The target was a DUF309 domain-containing protein from Ignavibacteria, or possibly one domain of it.

Target sequence: MFKQIEEGVKLFNEHDFFAAHDFFENLWMNAESSDRLFFQGMLQISVGGYHLLNQNYKGSLSQYKKGTEKLTNYLPDYKGIQLDILLQKIDNIIQDLEIYFSQGKIEITSNKIPKIEKI

Starting binder sequence: MSFLAMLDGMSPAEQRVAIRARLRETEPIYLAVQYGRGGDDDERLDRMMDERYDLGHRLKRLQ

Predicted structure:
Amino acid sequence: MFKQIEEGVKLFNEHDFFAAHDFFENLWMNAESSDRLFFQGMLQISVGGYHLLNQNYKGSLSQYKKGTEKLTNYLPDYKGIQLDILLQKIDNIIQDLEIYFSQGKIEITSNKIPKIEKI
Amino acid sequence: MSFLAMLDGMSPAEQRVAIRARLRETEPIYLAVQYGRGGDDDERLDRMMDERYDLGHRLKRLQ
């Protein structure tokens, strides 16, 4: 199972988020219904990372929220990766982004983008 | 009436043509919604993705 997603995970962890999204989108288009939301969630958090690096905080927040919501259906681990850890760390970014929009004056950094960890 | 529901009135050959055209016509908007800097409707993106997924799988079934 990890072999199926291994290249996408590598691309994500290198912050090549456009390529990671493209990889997971291809899997999503061909997915059986049981994996549909998993691959959709993975591609959406990849787009979230892309937007974060490009300082589009509105797009980043939107995509991270969509992606993490879908990935909750596969907790705690799926296809050889630790989703619970990944989602906790992305949720920290979501919280920072929500504070940014509600209060302003908070620094948003890409340093918090997590790596996807194997089991 | 949704685009998917309209397909039910077409022959398989007509459906394949219509689906391919729909996917081509909507791709630029889909990419703009996904990668654009403007604030976008969160529900719009997921609806667009649902349609694209369903059309792709319907196309495979039509052979």

All structures and binding effects reported here were computed, and none should be taken as an experimental finding.

The first round introduced Q34K/H57K into the starting binder, which served as the parent. Q34 had packed on target V47 and hydrogen-bonded through its backbone to H51 and Q63, while H57 had bonded to the target backbone at M29 and A31. The variant was predicted to stick far less well than the parent, and no reliable binding geometry emerged. A lysine beside the nonpolar V47 may have been costly, although either mutation could have been responsible.

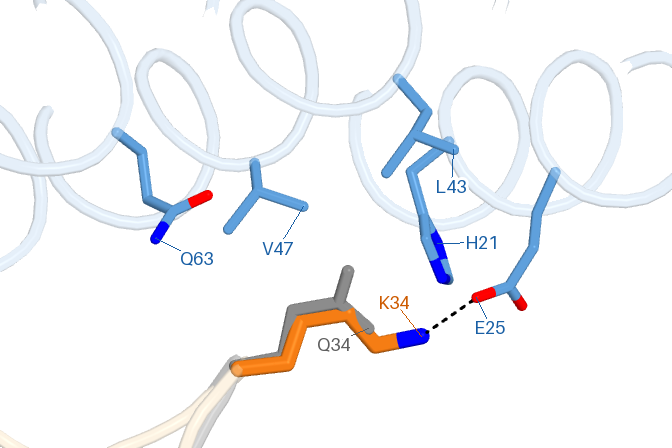
Q34K is shown near target H21, V47 and Q63, with the old side chain in gray, the new one in orange and target residues in blue. Dashes in these pictures mark polar contacts in a single prediction; the description keeps to bonds found in a majority of the models.

Q34R/R37G revisited binder position 34 and also replaced a loop arginine that had rested on target N56 and bonded to the backbone of Q55. Predicted engagement faded sharply, leaving the binder's placement uncertain. A positive charge may again have suited position 34 poorly, and glycine both removed the arginine side chain and probably loosened the loop.

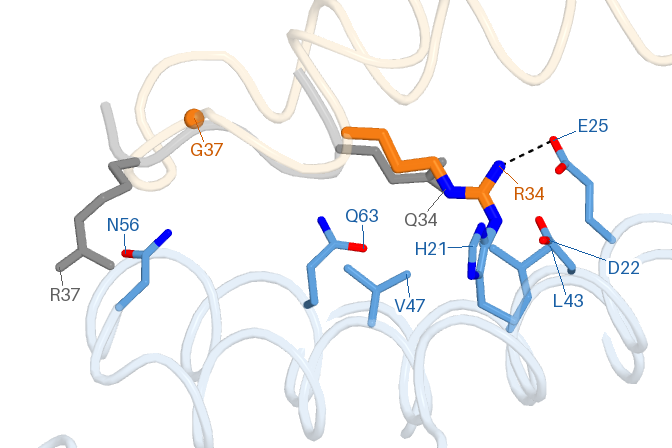
Q34R/R37G is shown with target H21, V47, N56 and Q63.

Y35A/M49R altered two binder residues that lay against largely nonpolar surfaces. Y35 had packed among target F18, H21, V47 and Y50, with a hydrogen bond to H21, and M49 against W28, Q40 and L43. This variant was expected to bind much more weakly than the parent and could not be placed with confidence. Alanine presumably left the first site underfilled, while arginine brought a charge into the second.

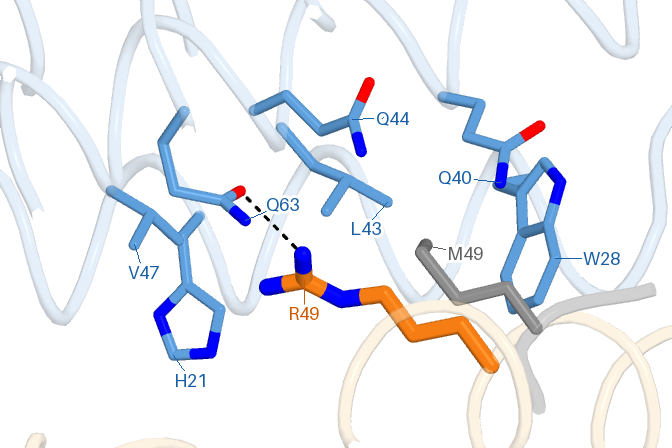
M49R is shown with target W28, Q40 and L43.

Y35L/Y53M replaced the same tyrosine along with binder Y53, which had packed on target W28 and R36 and bonded to the backbone of A31. The prediction was a large regression, without a dependable model of the complex. Both replacements were hydrophobic, suggesting that at least one site needed a flat ring or a hydroxyl as well.

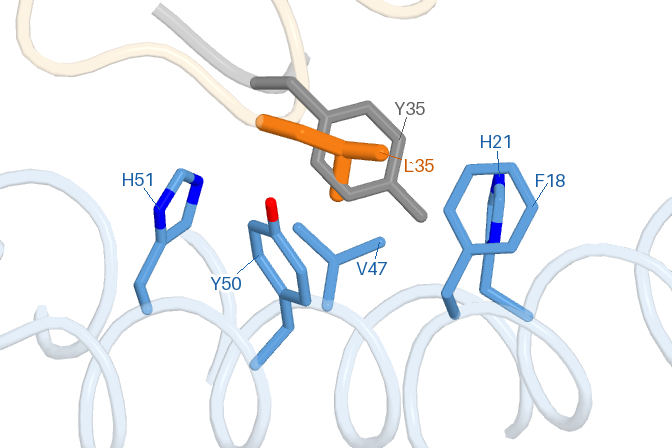
Y35L is shown with target F18, H21, V47 and Y50.

The next round tested D42S/H57W. Binder D42 had hydrogen-bonded to target S62 and met K66 through both packing and its backbone, and H57 had bonded to the backbone of M29 and A31. The variant was modelled to stick about as well as the parent, which was retained. S42 still packed on K66, and W57 kept the M29 bond while packing on N30. A new salt bridge from binder E43 to target K66 may have helped offset the lost hydrogen bonds.

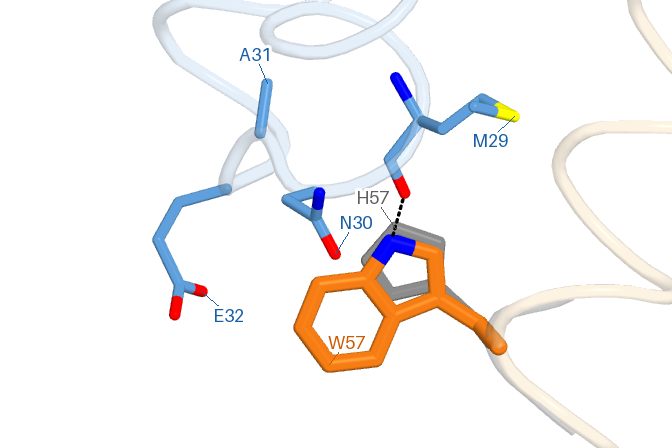
H57W is shown with target M29, N30 and A31.

Y35F/D54L removed the hydroxyl with which binder Y35 had bonded to target H21, and the charge with which D54 had paired with target R36. Predicted engagement remained steady, and the parent stayed in place. F35 preserved the packing on F18, H21, V47 and Y50, whereas L54 made no lasting contact. The ring at position 35 thus appeared more important than its hydroxyl, and the D54 salt bridge seemed dispensable.

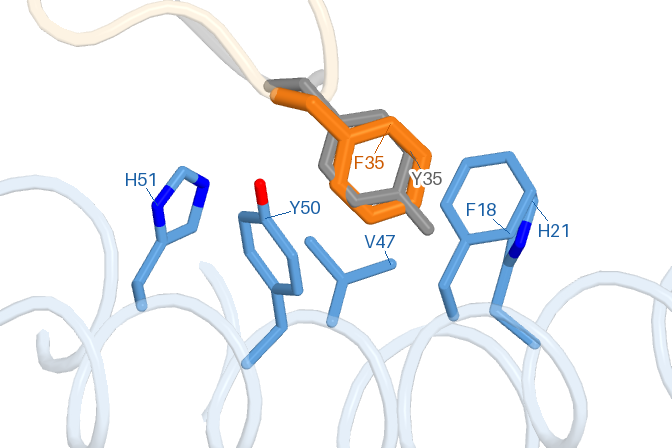
Y35F is shown with target F18, H21, V47 and Y50.

In R37M/Y53F, the binder gave up the arginine that had met target Q55 and N56 and the tyrosine that had met W28, R36 and A31. Much weaker binding was expected. M37 no longer held the target, and F53 kept its packing but lost the bond to the A31 backbone. Binder D46 also lost its bond to target Q44. One or both of the mutated side chains probably supplied an important polar anchor.

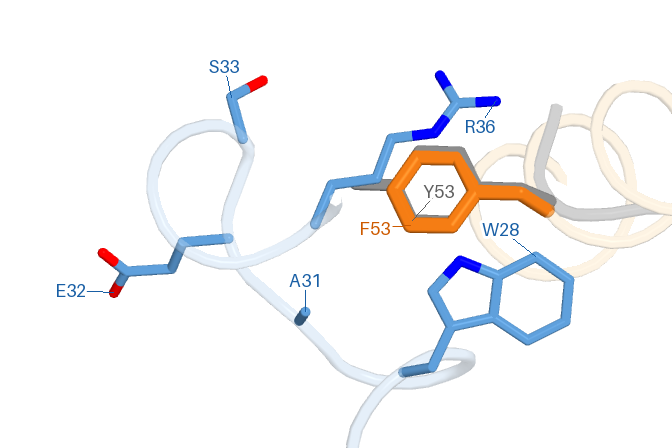
Y53F is shown with target W28, A31 and R36.

Y30F/Y35G changed binder Y30, which had packed on and hydrogen-bonded to target E25, and Y35, which had sat against F18, H21, V47 and Y50. The computed result was a steep decline, with no trustworthy arrangement of the two chains. Glycine would have emptied the aromatic site and could have destabilized the helix, so the value of the Y30 hydroxyl remained unresolved.

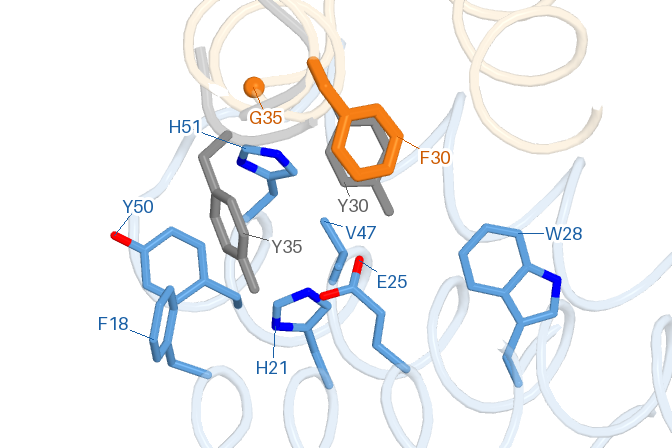
Y30F/Y35G is overlaid on the parent's pose, with target F18, H21, E25, V47 and Y50.

L45W/M49S acted on the binder's third helix, where L45 had packed on target K66 and M49 on W28, Q40 and L43. The variant was predicted to adhere far worse than the parent and found no convincing position on the target. Serine was probably too small and polar to stand in for methionine, though the bulky tryptophan may also have interfered.

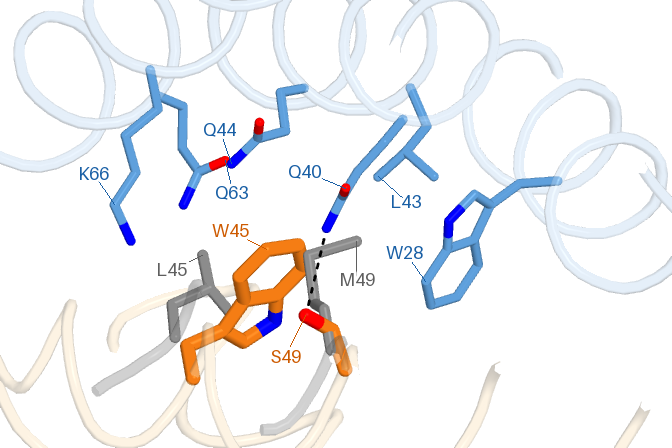
L45W/M49S is shown with target W28, Q40, L43 and K66.

D50E/R52Q lengthened a binder aspartate that had formed a salt bridge with target R36 and replaced an arginine that had only grazed W28 and M29. Predicted engagement weakened. Q52 remained marginal and E50 made no persistent contact, while binder D54 also lost its bridge to R36 and Y30 its packing on target E25. Pairing with R36 may have depended on side-chain length as well as charge.

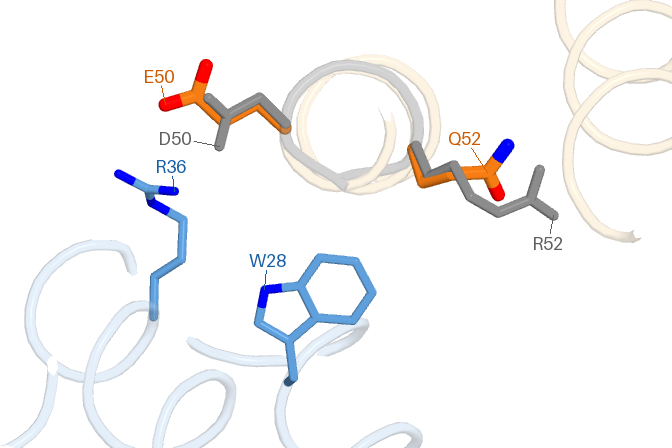
D50E/R52Q is shown with target W28 and R36.

D40A/H57Q combined a mutation at a binder loop residue that had no stable target contact with another at the histidine bonded to the backbone of target M29 and A31. The variant was expected to bind more tightly and became the new parent. Q57 kept both bonds, and A40 stayed clear of the target. Binder L23 now packed on target M29, R52 packed on W28, and K60 bonded to the N30 backbone, while D46 and D54 lost polar contacts. A closer fit around target W28 to N30 may have explained the gain, but neither mutation could be credited alone.

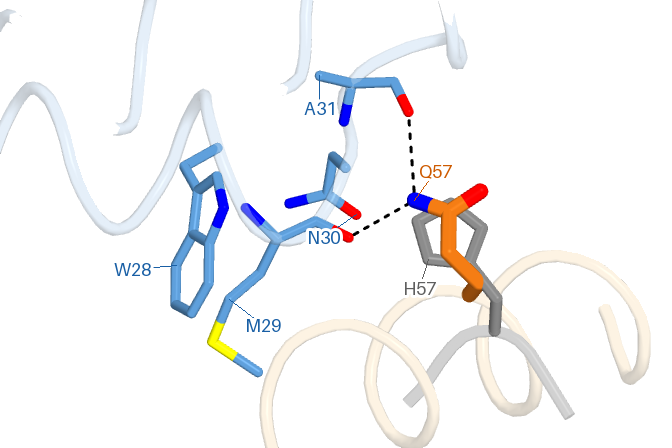
H57Q is shown with target M29, N30 and A31.

On this parent, Y35A/Y53F removed the binder ring that had packed on target F18, H21, V47 and Y50, together with the hydroxyl directed at the A31 backbone. The prediction was a major regression, and the bound structure was left undetermined. Each mutation had already appeared in a much weaker variant, consistent with a need for the ring, the hydroxyl or both.

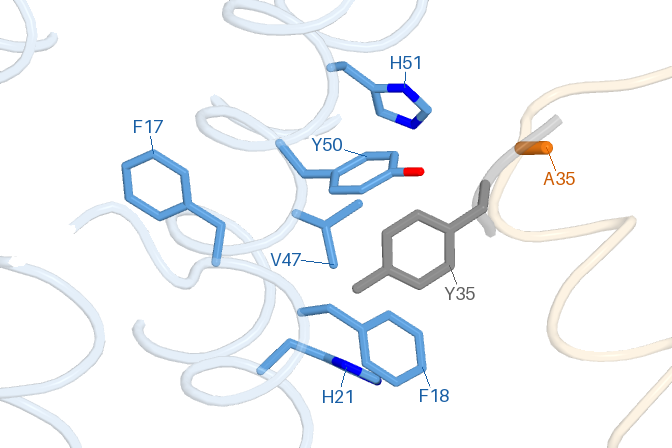
Y35A is overlaid on the parent's pose, with target F18, H21, V47 and Y50.

Q34Y/K60G followed. In the parent, binder Q34 had bonded to target H21 and H51 and packed on V47, while K60 had bonded to the N30 backbone and paired with E32. The variant was modelled to stick far less well. Y34 packed on L43, V47 and Q63 and bonded to Q63, but lost the H21 bond, and G60 made no sustained contact. Binder A40 moved onto the target as G36 and D42 lost contacts. The larger ring may have displaced the loop, and the loss of the lysine may have added to the cost.

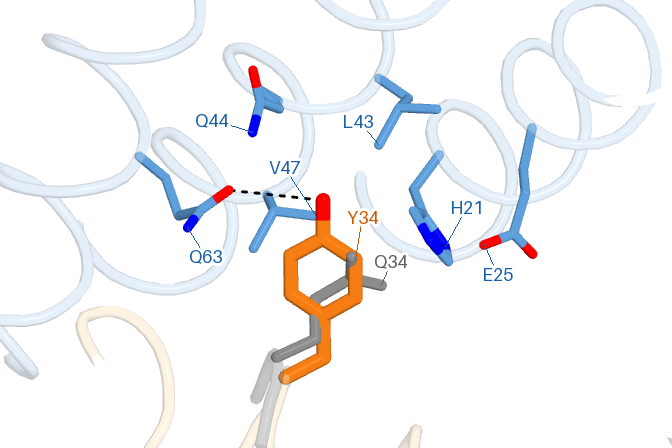
Q34Y is shown with target H21, L43, V47 and Q63.

Y35A/D42S again removed the binder tyrosine from target F18, H21, V47 and Y50, this time with the aspartate that had engaged S62 and K66. Predicted engagement fell steeply. A35 and S42 made only backbone hydrogen bonds, to target N56 and K66 respectively, and binder Q34, G36 and R37 each lost a contact. Because D42S had been tolerated in an earlier pairing, the missing ring was the likelier cause.

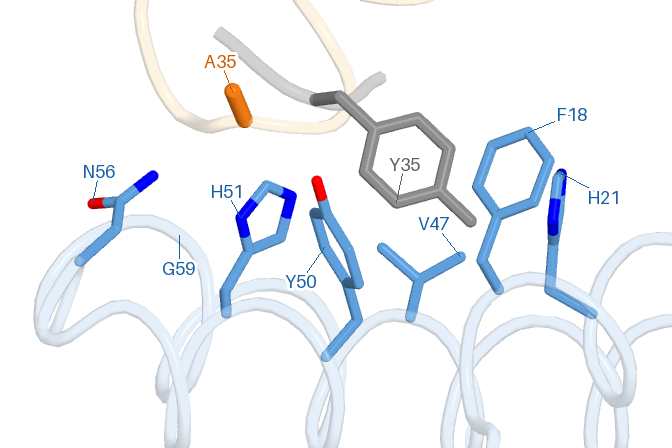
Y35A is shown with target F18, H21, V47, Y50 and N56.

Y35F/G56A removed the binder hydroxyl bonded to target H21 and added a methyl group where G56 had scarcely reached target M29. Tighter binding was expected, and this variant became the parent. F35 retained the aromatic packing and A56 packed on M29, although binder R52 no longer packed on W28. Alanine plausibly filled a small gap and steadied the helix. Y35F had brought no predicted gain alongside D54L, which pointed toward G56A without isolating its effect.

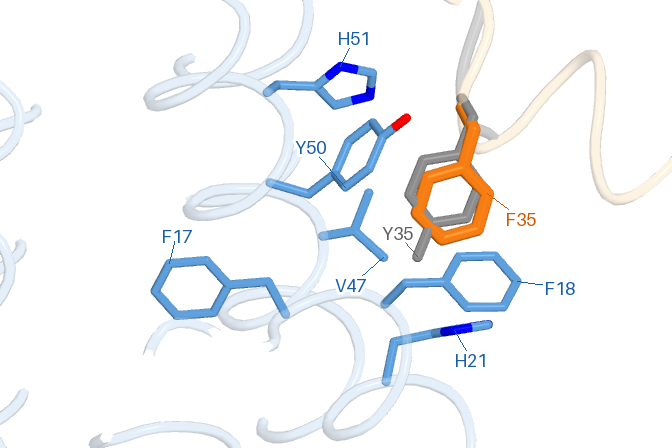
Y35F is shown with target F18, H21, V47 and Y50.

F35T/R52F replaced the binder ring lying against target F18, H21, V47 and Y50 and the arginine that had lightly brushed W28 and M29. The computed outcome was a large regression from the parent. F52 packed on W28, but T35 merely skimmed H51, and binder L23 lost its hold on M29. The added packing apparently could not make up for the vacated aromatic site.

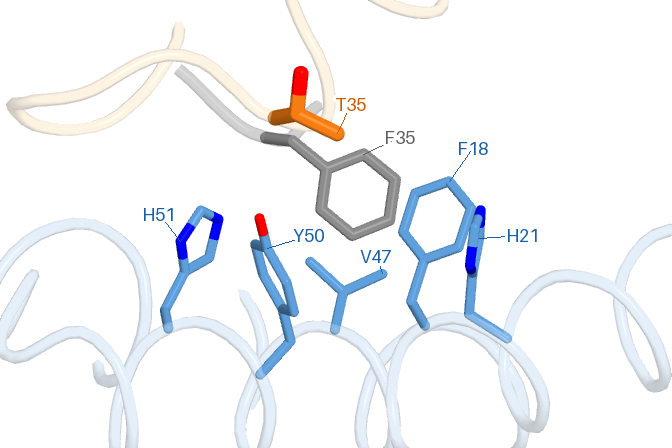
F35T is shown with target F18, H21, V47, Y50 and H51.

The best design overall carried Y35F/D40A/G56A/H57Q. It was predicted to bind far better than the starting binder, with a confidently modelled interface.

Final binder sequence: MSFLAMLDGMSPAEQRVAIRARLRETEPIYLAVQFGRGGADDERLDRMMDERYDLAQRLKRLQ

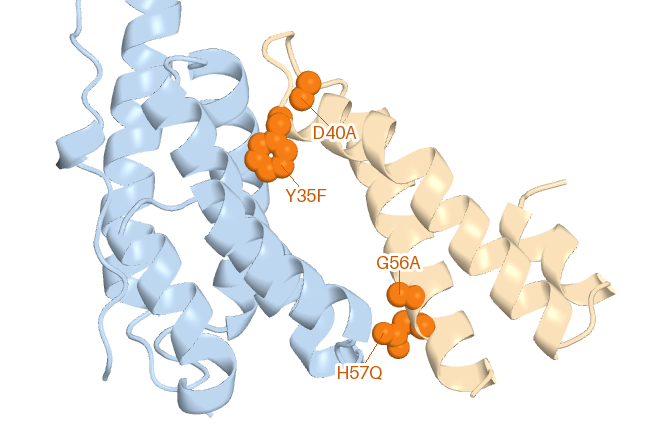
The final complex is shown with the target in pale blue, the binder in pale orange and the side chains that differ from the start as orange spheres.

Taken together, the predictions favored an aromatic ring at binder position 35 against target F18, H21, V47 and Y50. Phenylalanine sufficed, whereas every variant with alanine, glycine, leucine or threonine there fared far worse. They also favored methionine at position 49 against target W28 and L43, and tyrosine at 53 for both packing and a bond to the A31 backbone. Around target M29, the preferred combination was L23 and a small A56 for packing, with Q57 donating hydrogen bonds to the backbone.

The favored polar residues on the binder were Q34 near target H21 and V47, R37 at the N54 to N56 stretch, D50 opposite R36, and K60 near N30 and E32. Binder D42 and D54 appeared more tolerant of change. The predictions argued against a positive charge or a bulky ring at 34, a charged or small polar residue at 49, a longer acid at 50, and glycine at 37 or 60, although each of these preferences was inferred from paired mutations.